# Tuning a minibinder against a DUF1284 domain-containing protein

The starting design is a 94-residue minibinder set against a DUF1284 domain-containing protein from the DPANN group. All structures here are computed rather than measured, as is every verdict on whether binding rises, falls or holds.

Target sequence, possibly one domain of the protein: MEEPIEIRAHHLACIPRFYRGGYDEDFAENMKKVCQYIRKNPNAKIKVIIAKLDVLCEECPHKYQNKCVQSEKIGKWVESQDKKVAKYLGIKLNSIHTARNIFNLSMEKINNTTIRSVCEDCIFLENCIKVGINNAFRKDINKN

Starting binder: QKKVLDILANADDDVDVQLQLNELVKSSSPEGLNVILRILSKTFSERILMQMARGLVMTYVKANGLDKGLTKDDIREIFRKKAKYENGELTIDL

Modelled complex:
């Protein structure tokens, strides 16, 4: 049996816009690996989660003891952004989708105005607006 | 000091700023790291500063072998325990 990959909702907005970089090298390498896996496996099952750490959080410098600990205020803000993205996409907590379906929905529904709202305090916000959807990601996720 | 200001002025984007600052901290002394953090404190809001600084400190710790014998959580805790934000200025006592 194939277990679904848990992705927190606001990361559905980030993944299609990833090109390079991050807070540090470990984060950047993990993000690259996750994005490459998804691109190569469009039929992989994605479980959308809220207010929980996912595979991208594993190498995040802000993770501590299974929590995002930059500050309690930031942690609550991030949880609210998970809820906001889930609402924008019209999906339910713990829903399971193929990678193709959920990331095509994300790329269709989440524009730069939405990114500014969801990623308001992200240090990489303006880069995500500037670079937009990664065409290689879009191409790969839509292959059979 | 001058390198930090050059990076802030000339980097291609926010990702490039973080990448270049991470490279700079790898060869910095503890005093150099604090000069970098002080300059960033004058440029960025507290929320942005903390995101940048955690990545910079993780990079510094690993580049200087200060992570040996520590779990990932222990390394992440270094910033939380050693960093001090007072009067708009971030410093770290490594």
């Amino acid at each position: 049996m194939e277990e679904p990959i848990e992705i927190r909702a606001h990361h559905l907005a980030c993944i299609p816009r990833f090109y390079r970089g991050g807070y540090d090298e470990d984060f950047a390498e993990n993000m690259k690996k996750v994005c490459q896996y998804i691109r190569k496996n469009p039929n992989a099952k994605i479980k959308v989660i809220i207010a929980k750490l996912d595979v991208l959080c594993e190498e995040c410098p802000h993770k501590y003891q299974n929590k995002c600990v930059q500050s309690e205020k930031i942690g609550k803000w991030v949880e609210s952004q998970d809820k906001k993205v889930a609402k924008y996409l019209g999906i339910k907590l713990n829903s399971i989708h193929t990678a193709r379906n959920i990331f095509n929905l994300s790329m269709e529904k989440i524009n730069n105005t939405t990114i500014r709202s969801v990623c308001e305090d992200c240090i990489f916000l303006e880069n995500c607006i500037k670079v937009g959807i990664n065409n290689a990601f879009r191409k790969d996720i839509n292959k059979n | 000091q001058k390198k930090v200001l050059d990076i802030l002025a000339n980097a291609d984007d926010d990702v490039d700023v973080q990448l270049q600052l991470n490279e700079l901290v790898k060869s910095s002394s503890p005093e150099g790291l604090n000069v970098i953090l002080r300059i960033l404190s004058k440029t960025f809001s507290e929320r942005i500063l903390m995101q940048m600084a955690r990545g910079l400190v993780m990079t510094y710790v690993k580049a200087n072998g200060l992570d040996k014998g520590l779990t990932k959580d222990d390394i992440r805790e270094i910033f939380r325990k050693k960093a001090k934000y007072e009067n708009g200025e971030l410093t770290i006592d490594l």

The binder leans on the target with helices 2, 4 and 5. From helix 2, V15 and Q18 cover target F124, while Q18 and N22 hydrogen-bond to the backbone of target Y23. From helix 4, Q51 and R54 reach the target loops around I123 and H62. From helix 5, R76 engages the backbone of target E58, C60 and K63. Each trial modifies the current lead, meaning the best design so far.

## Trial 1: D14R and M58A

Binder D14, in helix 2, rests against target F124, and binder M58, in helix 4, against target D24. The change is predicted to hurt binding and is dropped. R14 moves onto target I123, A58 scarcely reaches target D24, and binder D13 loses its salt bridge to target R20. Shortening residue 58 may cost useful packing, though neither substitution is tested alone.

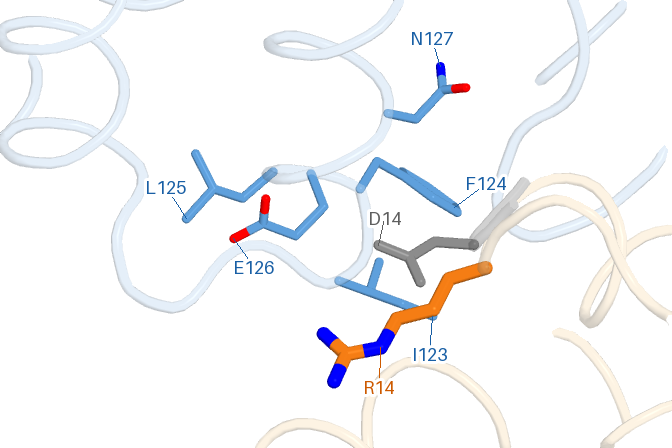
D14R near target I123 and F124, with the old side chain gray, the new one orange and target residues blue. The close-ups each come from a single predicted structure, whose polar contacts are dashed; a bond that most other predictions lack is treated as absent in the text.

## Trial 2: D14R, R54L and R76V

D14R returns with replacements for binder R54, which hydrogen-bonds to target H62 and the V69 backbone, and binder R76, which holds the backbone around target C60. If these are introduced, binding is expected to weaken, so the lead stands. L54 still touches target P61 and H62, and V76 meets target Y64. Neither hydrocarbon side chain can donate hydrogen bonds, a likely cost.

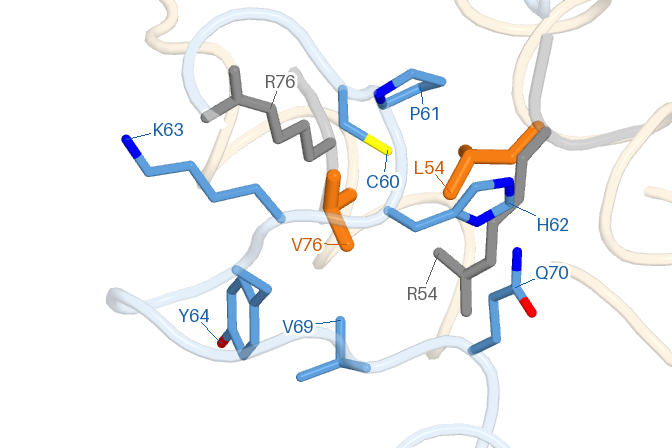
R76V and R54L beside target P61, H62, K63 and Y64.

## Trial 3: V15D and K62Y

Binder V15 nestles among target R20, F124 and N127, while binder K62, in helix 4, pairs with target D26. These substitutions leave a weaker predicted binder and are set aside. D15 takes over the salt bridge to target R20 from binder D13, and Y62 hydrogen-bonds to target D26. Losing valine's packing and lysine's charge may outweigh these gains.

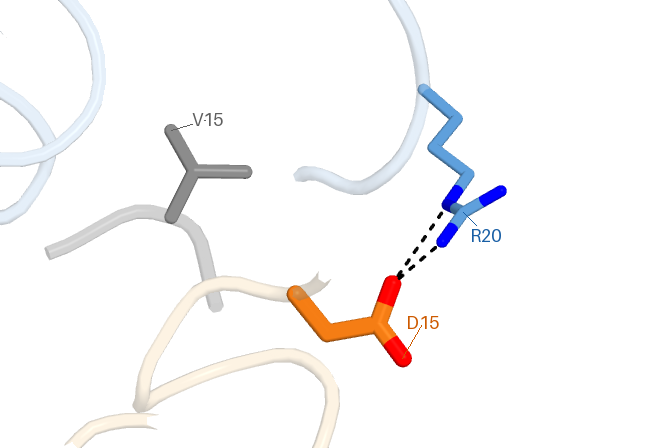
V15D beside target R20, with the old binder laid onto the new pose.

## Trial 4: D13E and D73G

Binder D13, in a loop, pairs with target R20, and D73, in binder helix 5, lies against target Y64. The change hurts computed binding and is discarded. E13 makes a backbone hydrogen bond with target K130 instead, G73 has no lasting contact, and binder V15 slips off target R20 and F124. Both patches seem to loosen, and flexible glycine may also destabilize its helix.

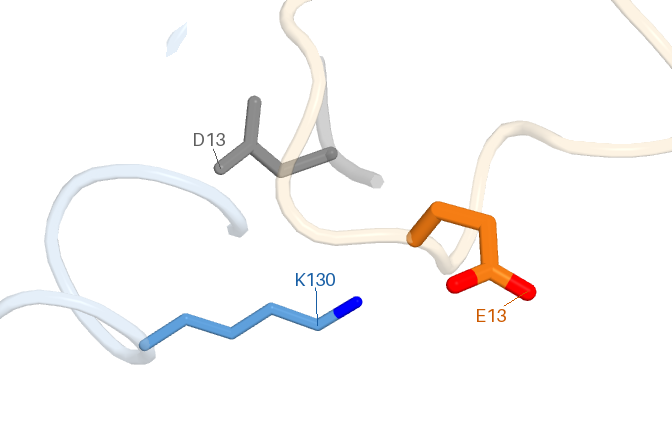
D13E beside target K130, with the old binder overlaid on the new pose.

## Trial 5: Q51Y and R80V

Binder Q51 fits against target H62 and I123 and hydrogen-bonds to the backbone of target D121 and I123. Binder R80, in helix 5, only grazes target Y64. With these substitutions, binding is predicted to weaken sharply, and the lead stays. The binder cannot be placed reliably, so new contacts are unknown. Tyrosine may be too bulky for glutamine's niche.

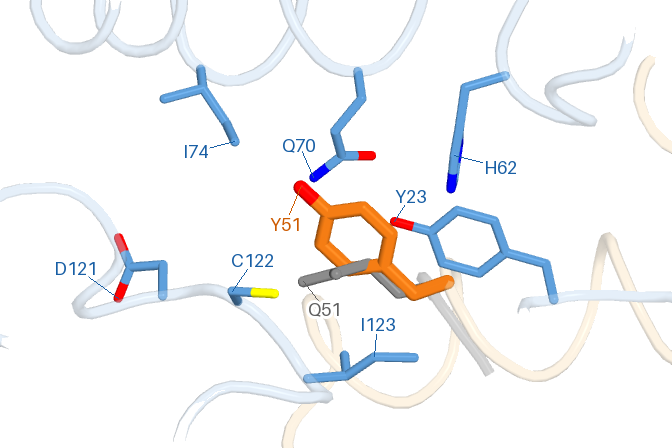
Q51Y among target H62, D121 and I123.

## Trial 6: L19Y and Q51E

Binder L19, in helix 2, skims target R20 and G21, while binder Q51 holds the backbone of target D121 and I123. The pair leaves a far weaker predicted binder and is rejected. No dependable arrangement emerges. Glutamate lacks glutamine's hydrogen-bond donor and brings negative charge near target D121, but the added bulk at 19 could also matter.

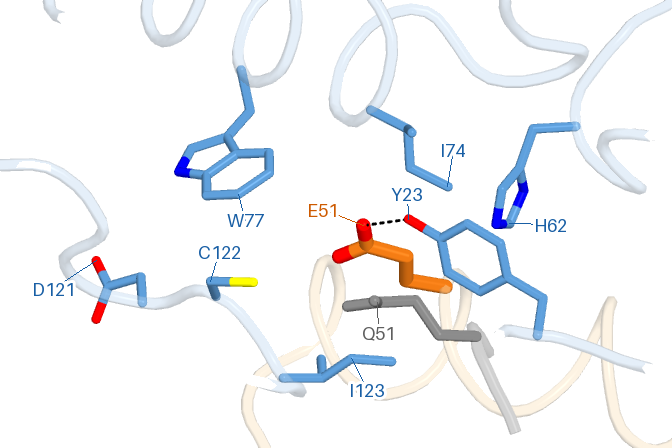
Q51E among target Y23, H62, D121 and I123.

## Trial 7: N22K and R76I

Both binder residues hydrogen-bond to the target's backbone, N22 at target Y23 and R76 at target E58, C60 and K63. The change badly hurts modelled binding and is dropped. The binder's position becomes uncertain. Backbone partners demand precise reach and direction, which lysine may miss, and isoleucine has no polar group to offer.

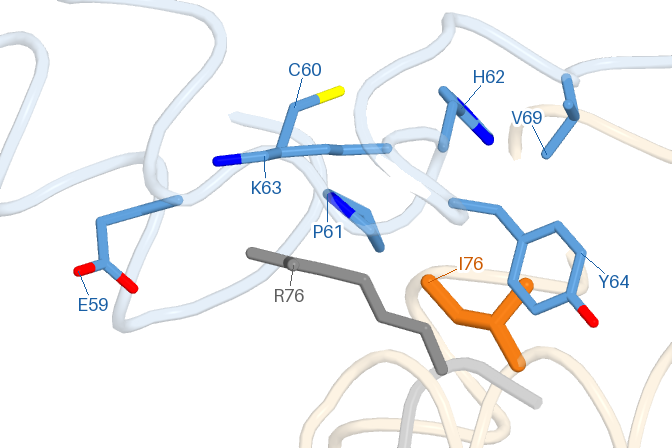
R76I beside the target stretch from E59 to Y64.

## Trial 8: V15D and I48Y

Binder V15 covers target R20, F124 and N127, and I48, in binder helix 4, touches target I123. If both are replaced, binding is expected to weaken, so the lead is unchanged. Y48 keeps its partner, while D15 again trades packing for a salt bridge to target R20. The repeat suggests that position 15 prefers a nonpolar side chain.

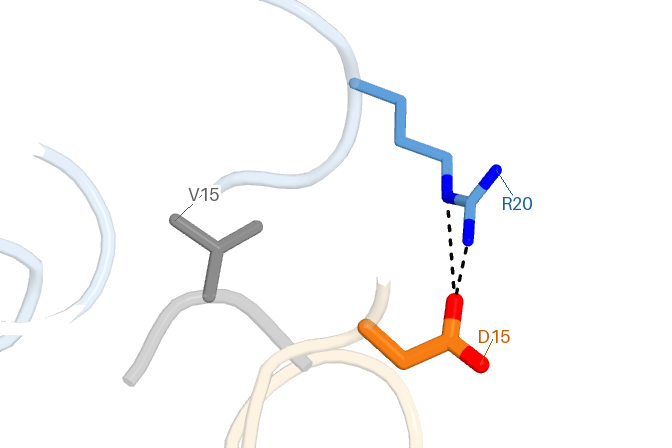
V15D and target R20, with the old binder superimposed on the new pose.

## Trial 9: T59S and E77D

Binder T59, in helix 4, brushes target D24, and E77, in binder helix 5, rests on target Y64. Shortening both leaves a weaker predicted binder, which is not kept. S59 gains a hydrogen bond to target E25 and D77 stays on target Y64, but binder R76 loses its bond to the target K63 backbone. These mixed changes do not clearly explain the result.

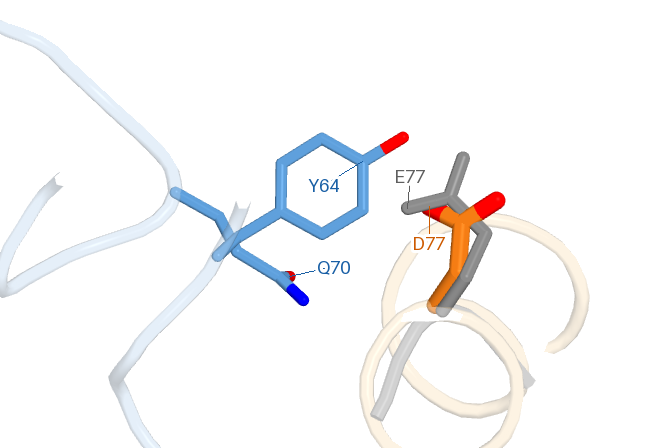
E77D near target Y64 and Q70.

## Trial 10: V15L, Q51E and K72R

Binder V15 sits on target F124, binder Q51 bonds to the target D121 and I123 backbone, and K72, in binder helix 5, pairs with target E59. The change hurts predicted binding and is discarded.

L15 still covers target F124, and R72 forms salt bridges with target D24, D26 and E59. E51 keeps its bond to target I123 but loses that to target D121. Glutamate can thus be accommodated here, though its cost may exceed the benefit of new charge pairs elsewhere.

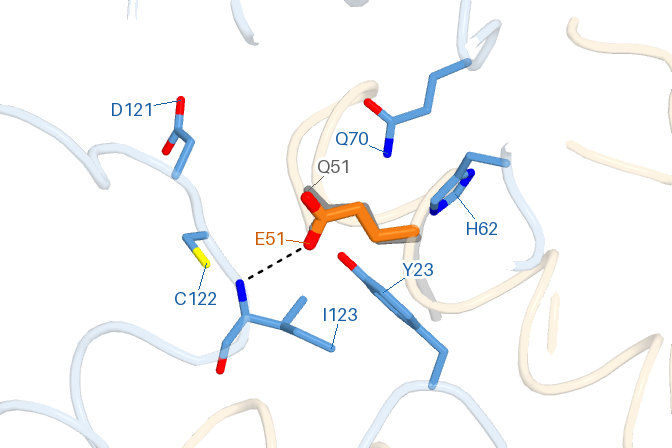
Q51E with target Y23, H62, D121 and I123.

## Trial 11: Q18M and M50F

Binder Q18 lies against target Y23 and F124 and bonds to the former's backbone. Binder M50, in helix 4, hardly reaches target H62. With these substitutions, binding is predicted to improve, and this becomes the current lead.

M18 gives up the hydrogen bond but touches target Y23, I123 and F124, while F50 remains peripheral. Flexible, nonpolar methionine plausibly suits this hydrophobic patch, although a contribution from F50 cannot be excluded.

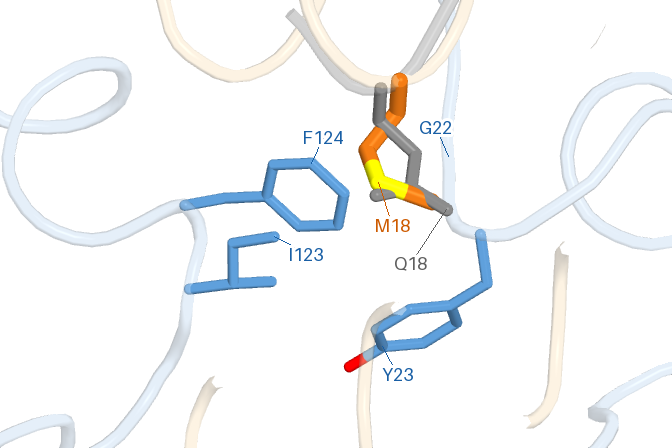
Q18M among target Y23, I123 and F124.

## Trial 12: Q51E, R54Y and G55A

In the current lead, binder Q51 also bonds to target Q70, and binder R54 to the backbone of target V69 and Q70. Neighboring binder G55 lightly meets target Y23, D24 and P61. The change greatly hurts computed binding and is rejected. There is no trustworthy placement to inspect, but lost hydrogen-bond donors and crowding along helix 4 are plausible causes.

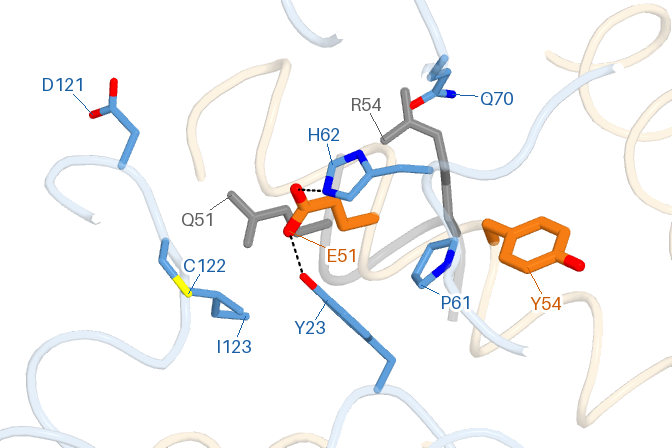
Q51E and R54Y near target P61, H62, Q70 and I123.

## Trial 13: N22K and R54Y

Binder N22 holds the backbone of target Y23, and binder R54 that of target V69 and Q70. If both are replaced, binding is expected to weaken severely, so the lead stands. Again the complex is too uncertain to read. Each substitution has now appeared in another large setback, suggesting that these backbone bonds matter without isolating either.

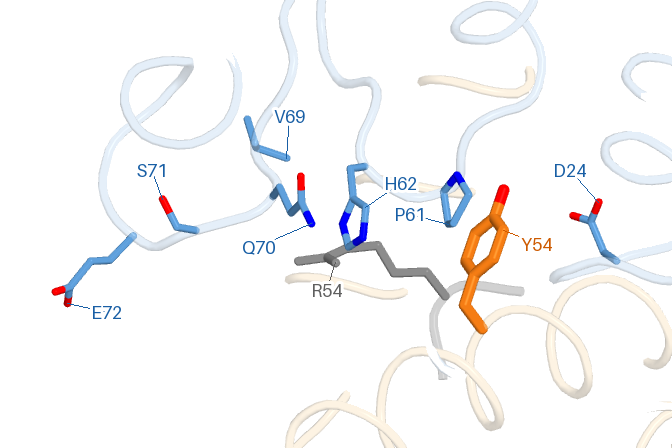
R54Y near target P61, H62, V69 and Q70.

## Trial 14: M58K and E77A

Binder M58 now rests on target P61, and binder E77 only skims target Y64. The substitutions leave a stronger predicted binder, and both are carried forward.

K58 forms salt bridges with target D24 and D26 and bonds to the target E59 backbone. Binder A77 and D73 settle against target Y64. Lysine appears well matched to the acidic patch, while small, helix-friendly alanine may let helix 5 sit closer.

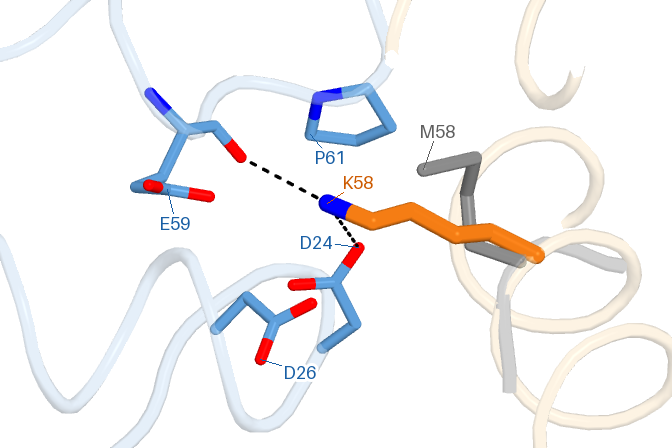
M58K among target D24, D26, E59 and P61.

## Trial 15: V4T and V17I

Neither V4, in binder helix 1, nor V17, in binder helix 2, touches the target consistently. The change helps predicted binding and joins the current lead. T4 and I17 make no lasting target contact either, so the interface does not explain the gain. An effect on the binder's own fold is possible.

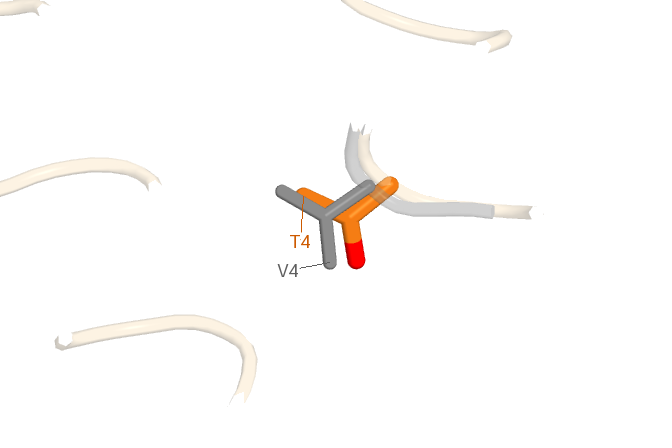
V4T, with no target residue close enough to draw.

## Trial 16: L19I and R80L

Binder L19 still grazes target R20 and G21, while binder R80 now lies on target Y64 and pairs with target E72. With these substitutions, modelled binding weakens, and neither is kept. I19 remains marginal. L80 retains the packing but loses the salt bridge, a likely cost, and binder Q51 loses its bond to target Q70.

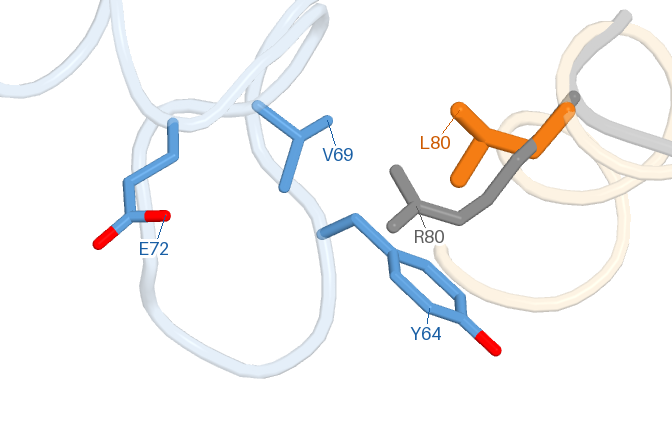
R80L near target Y64, V69 and E72.

## Trial 17: K2S, D14K and Y60F

Binder K2, in helix 1, and Y60, in helix 4, have no stable target partners, and binder D14 just brushes target I123, F124 and E126. The substitutions leave a stronger predicted binder, which becomes the current lead.

K14 lies against target I123, while S2 and F60 stay off the interface. Binder D13 loses its salt bridge to target R20. The same packing and loss accompanied D14R in weaker predicted designs, so the difference may lie in lysine itself or in the accompanying substitutions.

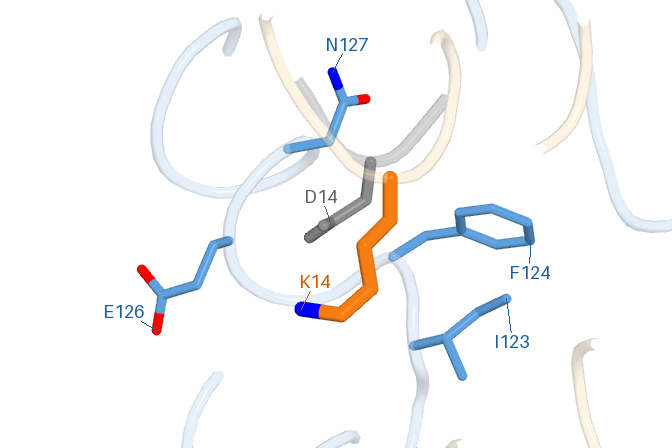
D14K near target I123, F124 and E126.

## The resulting design

The best design carries K2S, V4T, D14K, V17I, Q18M, M50F, M58K, Y60F and E77A. It is predicted to bind far better than the start, with a confidently modelled interface.

Final binder: QSKTLDILANADDKVDIMLQLNELVKSSSPEGLNVILRILSKTFSERILFQMARGLVKTFVKANGLDKGLTKDDIRAIFRKKAKYENGELTIDL

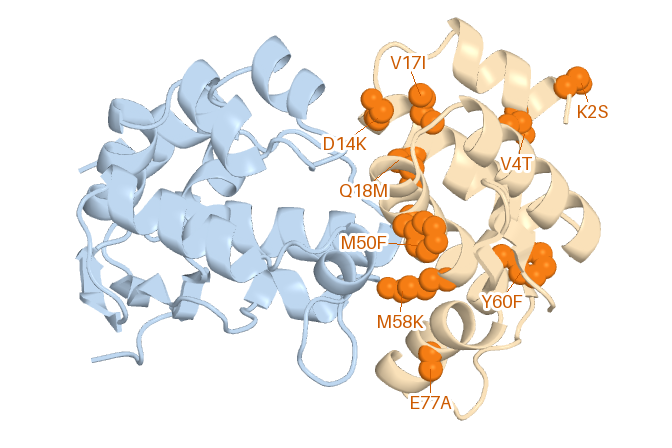
The final complex, with the target pale blue, the binder pale orange and side chains that differ from the start as orange spheres.

## What this target wants from a binder

The predictions favor nonpolar side chains at binder positions 15, 18 and 48, covering target Y23, I123 and F124. They also favor positive charge facing the target's acids: binder K58 and K62 by target D24 and D26, and binder R80 by target E72. Alanine at binder 77 suffices against target Y64.

Binder N22, Q51, R54 and R76 appear worth preserving. Each bonds to the target's backbone in the starting design, although R54 shows only packing in the final one, and every large predicted loss alters at least one of them.

Since substitutions always come in groups, these preferences are inferences. With that caution, the predictions favor avoiding acids at binder 15 and 51, tyrosine at 51 and 54, lysine at 22, and nonpolar replacements for the arginines at 54, 76 and 80.